# Mutating a minibinder against a PrcB C-terminal domain protein

The target is a PrcB C-terminal domain-containing protein from Methylomonas methanica, and the binder is a 65-residue minibinder.

Target sequence: MSAISVILVIFTASDTYASQPDLGAIQHRFVEMGVGVERHHINSEEQWRAFWARFAMSDPPNIDFRNNDILVVLGGTQGSGGYSIHIKDVDSRPHRTVVRLLVCHPPKDSTEVTEVTSPYDVVLAPKLATPIDWITIEGCNQ

Starting binder: MLLVRFYGGPSIFELYDLDEEDGILYTIEIEDKEDAERLMKIISTSSSEELKRKVEEFLEEVKSR

The predicted pose of the binder on its target:
Amino acid sequence: MSAISVILVIFTASDTYASQPDLGAIQHRFVEMGVGVERHHINSEEQWRAFWARFAMSDPPNIDFRNNDILVVLGGTQGSGGYSIHIKDVDSRPHRTVVRLLVCHPPKDSTEVTEVTSPYDVVLAPKLATPIDWITIEGCNQ
Amino acid sequence: MLLVRFYGGPSIFELYDLDEEDGILYTIEIEDKEDAERLMKIISTSSSEELKRKVEEFLEEVKSR
Repeated sequence: MSAISVILVIFTASDTYASQPDLGAIQHRFVEMGVGVERHHINSEEQWRAFWARFAMSDPPNIDFRNNDILVVLGGTQGSGGYSIHIKDVDSRPHRTVVRLLVCHPPKDSTEVTEVTSPYDVVLAPKLATPIDWITIEGCNQ
Repeated sequence: MLLVRFYGGPSIFELYDLDEEDGILYTIEIEDKEDAERLMKIISTSSSEELKRKVEEFLEEVKSR
């Protein structure tokens, strides 16, 4: 897990913006529904709406799929915190894309509380060539 | 390659560079609705070559208000 080099926090008058690219409407549902391991390459509005509709009645954030794709990776439901899954490498080639995922486990003597969690990573990426080859790498000492 | 990671509430965007060892360039939290809409337009319309620069310009503009 990379250290955050720069954190910019902007404090303004508080607003609700449910129509923005904000996973708040669905992320709690991953735990509630006990989702398993999933990997999705979403390259159209129809696919994005279908994914979102599994978790919420609301419309998803508006995404321009002419220029963008979405990658969704769900790490599965876990019995504790300290787990993560991140897209660590995207090797886009003319006729395929290789996506490498880093799956992390809590450290041995971790102070993580015992609670159900569901790690995930959702990213906006440029348009990616298909098919997608998904490679999982285990470990957080990198 | 640059990615934009969506992170749940409050709304947080992470600008993420696959070519950097630590990956995360910025973690951005936007609470103002109009600013969040502007950032999303920048993200969805910028070329990969311009994305970092335009995001940095946006953040400097908002910070300077």

The site centres on the target's strand running from Y120 to P126, flanked by a second strand from H86 to S92 and a helical stretch around L23. At the start, the binder's first strand pairs with target V122 and L124 through backbone hydrogen bonds.

All structures and outcomes here come from structure prediction, not from lab measurement. Each mutant is built from the current lead, initially the starting binder, and compared with it. Mutated positions always belong to the binder.

## Mutant 1

L to I at position 25 comes with S to F at position 44. L25, in the third strand, grazes target V6, while S44, in the first helix, hydrogen-bonds through backbone to target N68.

Predicted binding is weaker, and both mutations are dropped. The model cannot place the binder reliably. A phenyl ring may be too bulky beside target N68, though position 25 could also contribute.

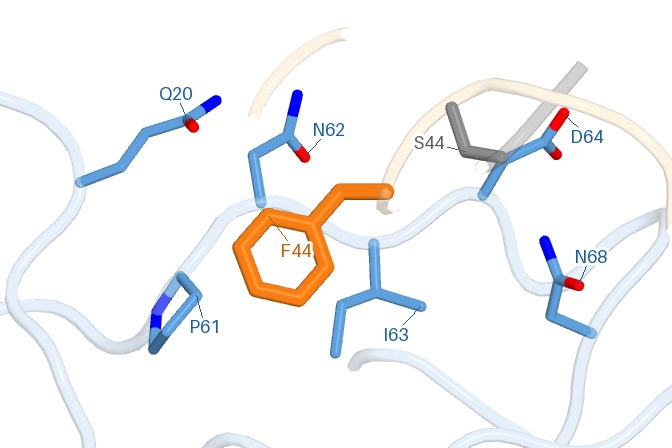
S to F at binder position 44 near target I63, D64 and N68, with the old side chain gray, the new one orange and target residues blue. Dashes in these pictures mark polar contacts in a single prediction; the text counts only contacts that most of the models share.

## Mutant 2

This mutant carries L to S at position 18 and K to N at position 33. Loop residue L18 rests on target D89 and V90, and helical K33 on target Y17.

Computed binding goes up, making this the current lead. S18 only brushes target K88 to V90, and N33 keeps the Y17 contact. Binder L3 gains target V90, M1 reaches target L128, and G8 forms a backbone bond with target G24. Shrinking residue 18 may let the first strand settle closer, but neither mutation is isolated.

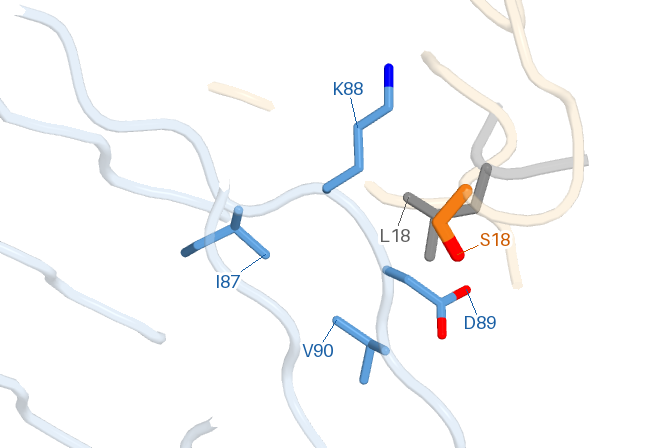
L to S at binder position 18, beside target K88, D89 and V90.

## Mutant 3

The mutations are L to F at position 3 and D to F at position 35. L3, in the first strand, lies against target V90 and A125; helical D35 skims target I10.

The predicted effect is strongly negative, so the current lead stays. No trustworthy complex emerges. A rigid ring may not fit where leucine sits, although the new hydrophobe at position 35 is another possible cause.

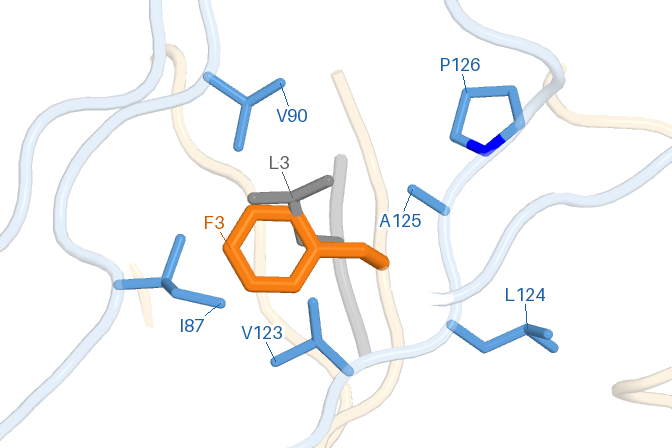
L to F at binder position 3, among target V90, V123 and A125.

## Mutant 4

Y to I at position 16 is paired with D to E at position 32. Y16, in the second strand, hydrogen-bonds to the backbone of target I87, and loop residue D32 lightly meets target I10 and T12.

The mutant ranks about level and is not kept. I16 makes no lasting contact, and E32 grazes target F11 to A13. Binder E21 gains a bond to target K88, while G8, E31 and E37 lose contacts. The tyrosine's bond appears dispensable.

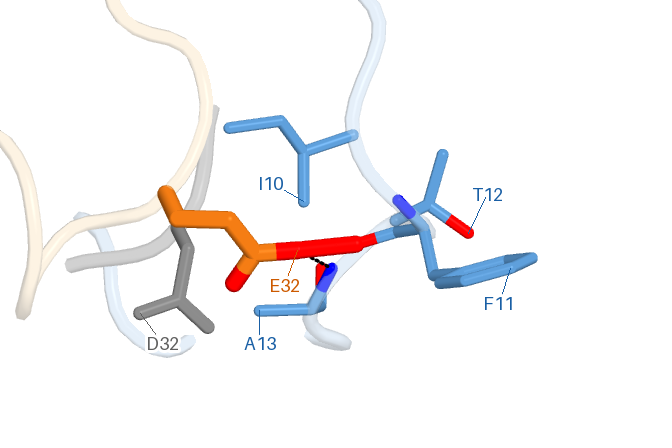
D to E at binder position 32, alongside target I10 to A13.

## Mutant 5

Here the changes are D to N at position 22, L to F at position 25 and E to A at position 29. These loop and third-strand residues all skim the target's N-terminal segment, between M1 and V9.

Computed binding goes down, and none is retained. N22 and F25 drift out of contact, while A29 still brushes target I7 and L8. Binder M40 gains target P21, and E37 loses its bond to target Q20. These peripheral shifts do not clearly explain the decline.

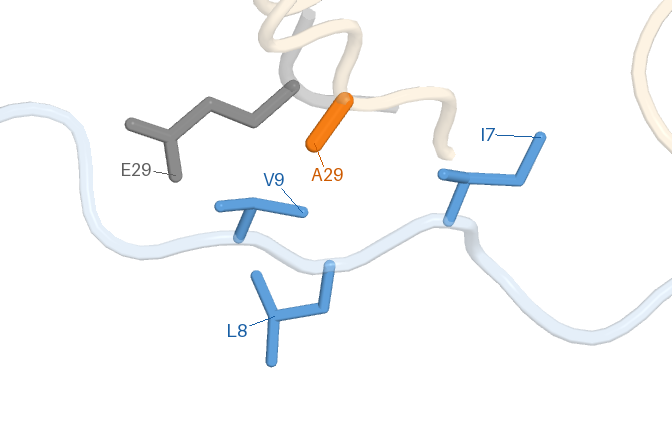
E to A at binder position 29, next to target I7, L8 and V9.

## Mutant 6

P to G at position 10 accompanies N to K at position 33. Loop residue P10 leans on target D22, and N33 on target Y17.

Predicted binding is essentially unchanged, and the current lead stands. G10 has no persistent partner, and K33 shifts to target Q20. Binder M1 picks up target S92, while G8 loses its bond to target G24. The mutations could each be neutral or could cancel out.

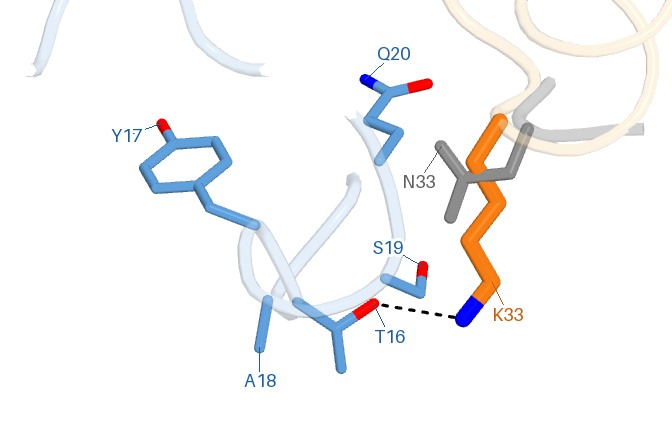
N to K at binder position 33, near target Y17 and Q20.

## Mutant 7

The first strand takes L to T at position 2 and R to I at position 5. L2 only grazes target P126. R5 lies across target D121 and V123, forms a salt bridge with D121 and hydrogen-bonds to the target's I87 backbone.

This ranks far worse and is discarded. The binder's placement becomes uncertain. Isoleucine can supply neither the charge nor the side-chain hydrogen bonds of arginine, making position 5 the likelier cause.

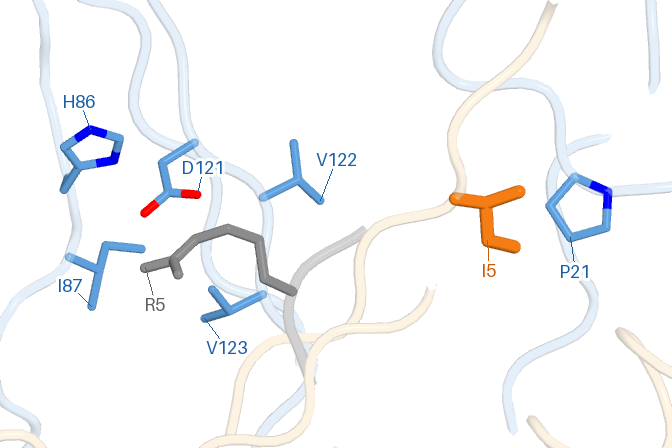
R to I at binder position 5, with the mutant laid onto the earlier design's pose, near target I87, D121 and V123.

## Mutant 8

This one combines E to K at position 20, S to G at position 44 and K to E at position 63. Loop residue E20 has no regular partner, and K63, in the second helix, skims target V6. S44 touches target I63 and bonds through backbone to target N68.

Predicted binding is stronger, and all three enter the current lead. K20 and E63 stay clear of the target. G44 keeps the N68 bond and adds a backbone-to-backbone bond with target D64. Binder T45, S48 and M1 gain target D64, P126 and S92 respectively, while E31 and E37 lose contacts. Glycine plausibly allows a closer approach, consistent with the phenylalanine result, though the charge swaps may contribute.

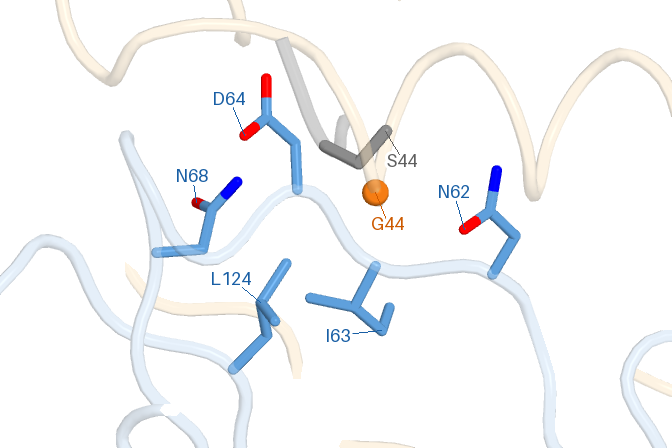
S to G at binder position 44, beside target I63, D64 and N68.

## Mutant 9

R to H at position 5 is joined by G to W at position 9. R5 engages target I87, D121 and V123, while loop residue G9 brushes target Q27.

The predicted effect is negative, and neither is kept. H5 contacts target H86, I87 and V123 and hydrogen-bonds to D121, but the salt bridge is gone, as are the bonds from binder positions 5 and 16 to the I87 backbone. W9 merely grazes target D22 and G24. Shorter, mostly neutral histidine probably replaces arginine only in part, though tryptophan may share the blame.

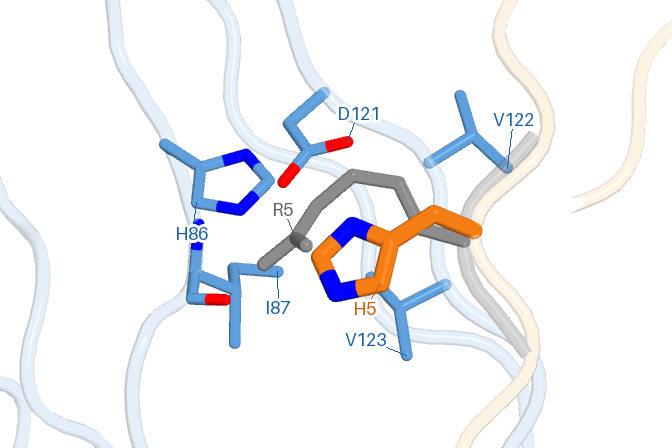
R to H at binder position 5, among target H86, I87, D121 and V123.

## Mutant 10

L to Y at position 3 comes with Y to F at position 7. L3 nestles among target V90, V123 and A125; Y7, further along the strand, lightly touches target L23 and Y120.

Computed binding drops sharply, leaving the current lead in place. No dependable binding mode is found. Position 7 loses just a hydroxyl, so suspicion again falls mainly on a ring at position 3.

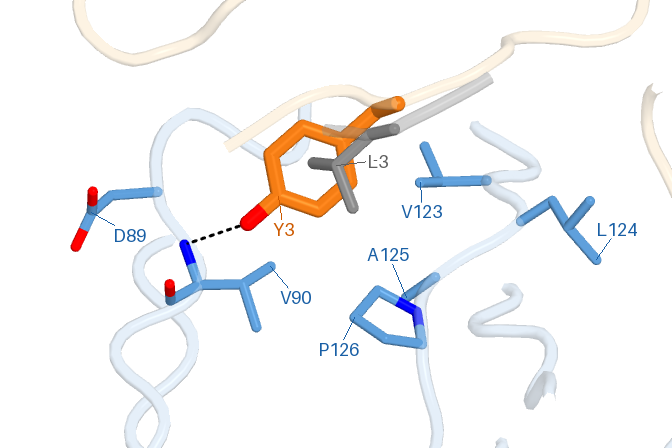
L to Y at binder position 3, facing target V90, V123 and A125.

## Mutant 11

Next are L to E at position 3 and P to A at position 10. L3 occupies the same nonpolar patch, and P10 now only skims target Q20.

The pair ranks much worse and is set aside. The model cannot settle on a complex. Burying a carboxylate among valines and alanine should be costly. Together with the aromatic mutants, this suggests position 3 needs both moderate size and nonpolar character, although none tests it alone.

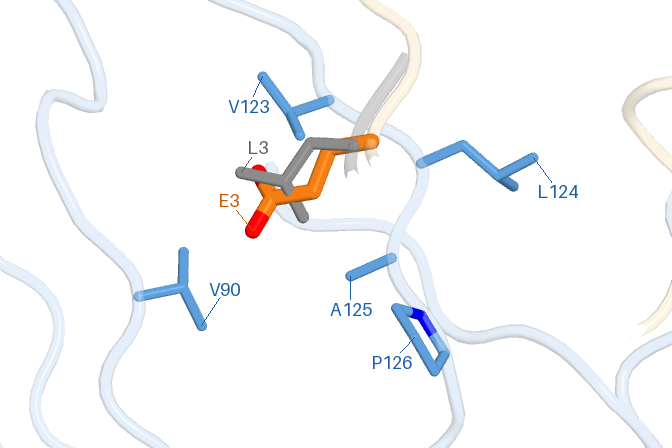
L to E at binder position 3, with the mutant laid onto the earlier design's pose, near target V90, V123 and A125.

## Mutant 12

G to N at position 9 is combined with E to N at position 37. G9 grazes target Q27, and E37, in the first helix, grazes target S19.

The predicted effect is positive, and this becomes the current lead. N9 has no stable contact, and N37 just brushes target P21. The contacts offer little explanation, though removing a negative charge near target D22 might help.

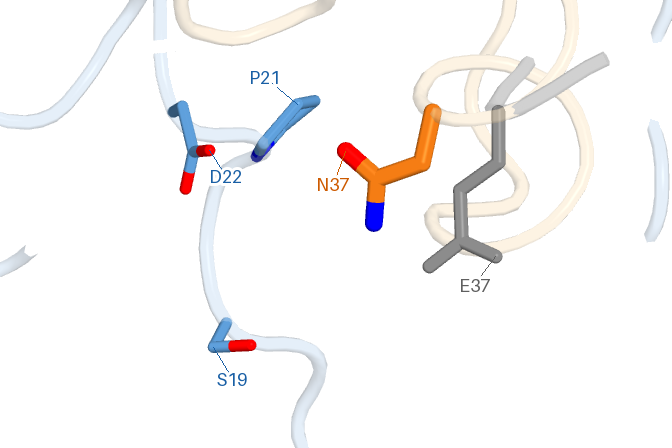
E to N at binder position 37, near target S19, P21 and D22.

## Mutant 13

The only mutation is T to L at position 27. T27, in the third strand, shares a backbone hydrogen bond with target L8.

Computed binding holds about steady, and threonine is retained. L27 loses the bond and only skims target V6 to L8, suggesting that this pairing contributes little.

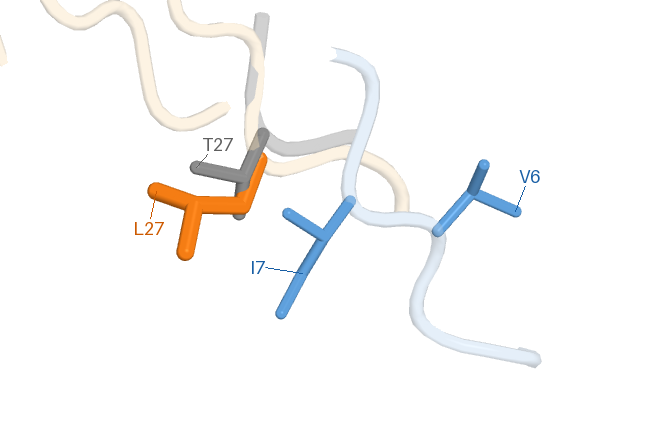
T to L at binder position 27, beside target V6 and I7.

## Mutant 14

F to I at position 6 goes with I to L at position 30. F6, in the first strand, presses on target L23, V122 and L124 and pairs with the V122 backbone. I30, in the third strand, grazes target I10.

The mutant ranks better and takes over as the current lead. I6 keeps target L23, L124 and the backbone pairing, and L30 sits more firmly on target I10. Binder M40 gains target L124, and S11 bonds to target D22 and G24. A smaller, strand-favoring isoleucine may let its neighbors close in, but the credit cannot be separated from position 30.

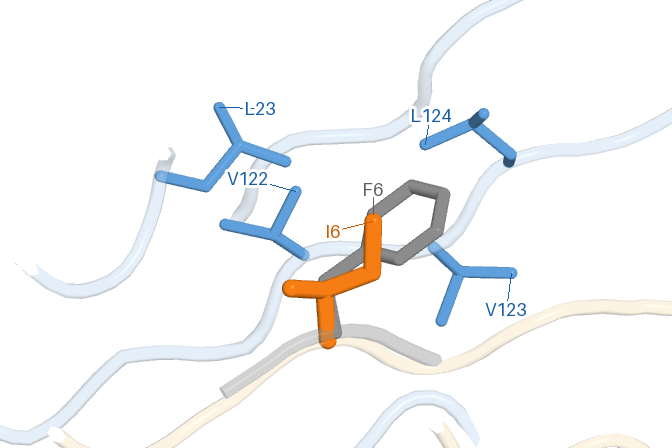
F to I at binder position 6, among target L23, V122 and L124.

## Mutant 15

This mutant has M to R at position 1 and L to F at position 25. M1 lies against target V90, S92, P126 and L128, while L25 skims target V6.

Predicted binding is far weaker, and both are rejected. The binder has no reliable placement. Arginine's charge probably suits the largely nonpolar pocket poorly. However, every mutant altering L25 has lost ground, so that position may matter too, perhaps for the binder's fold.

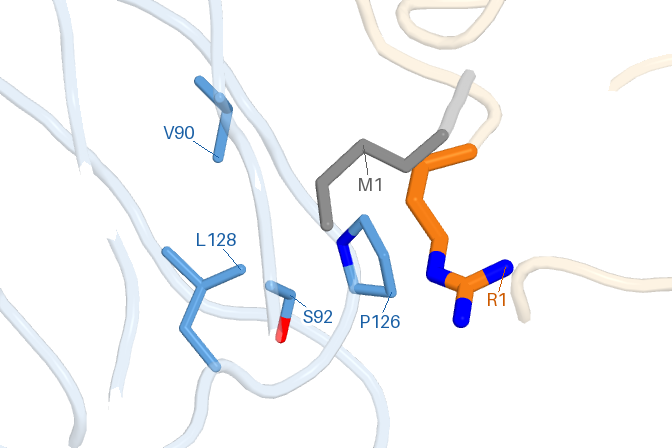
M to R at binder position 1, near target V90, S92, P126 and L128.

## Mutant 16

P to G at position 10 is made on its own. In the current lead, P10 has no consistent target contact.

Computed binding goes up, and the glycine is kept. Binder G10 and N9 both form backbone hydrogen bonds to target Q27, while S11 gives up its bonds to target D22 and G24. Removing proline's ring probably frees the loop to turn toward Q27. The same mutation brought no gain in mutant 6, so its benefit seems to depend on the surrounding sequence.

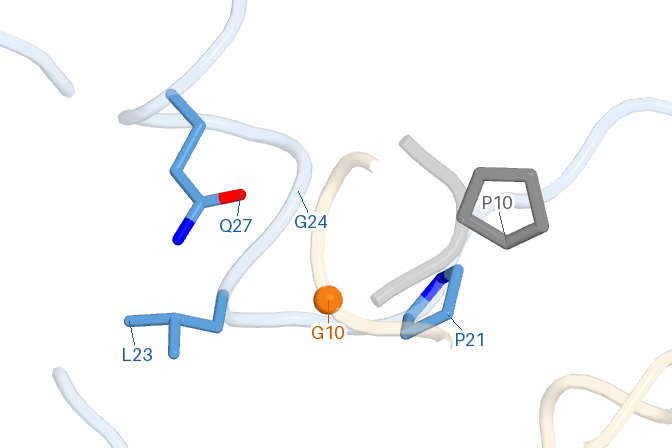
P to G at binder position 10, with the old binder laid onto the new pose, near target L23, G24 and Q27.

## What the target wants

Mutant 16 is the best design overall. It ranks far better than the start, and its interface is predicted with confidence.

Final binder: MLLVRIYGNGSIFELYDSDKEDGILYTIELEDNEDANRLMKIIGTSSSEELKRKVEEFLEEVESR

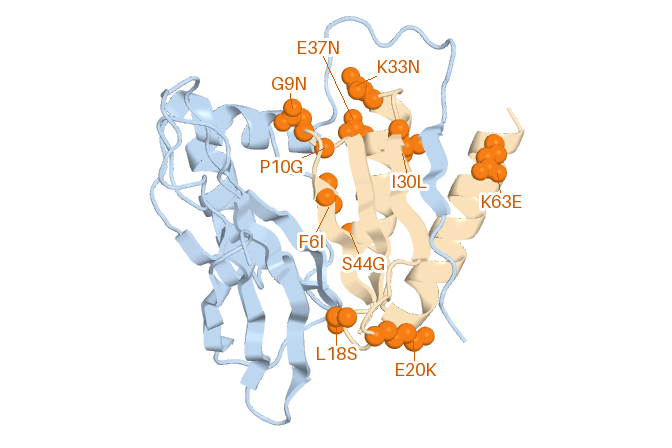
The whole final complex, with the target pale blue, the binder pale orange and side chains that differ from the start as orange spheres.

The predictions favor an interface built on the binder's first strand, with V4 and I6 pairing with the backbone of target L124 and V122. Position 1 suits a flexible hydrophobe such as methionine against target V90, P126 and L128. Position 3 suits leucine among target V90, V123 and A125. Position 5 favors arginine, which reaches both target D121 and the I87 backbone, and position 6 takes a hydrophobe against target L23.

Around this core, small or polar residues are favored. Binder N9 and G10 bond to target Q27, S18 to the target's V90 backbone, and N33 and N37 to the backbone of target S19 and D22. Binder M40 and I43 cover target L124, and G44 approaches target D64 and N68.

The predictions argue against charge at position 1, rings or charge at position 3, replacing R5, bulk at position 44 and possibly altering L25. Each of these warnings comes from combined mutations, so each remains an inference.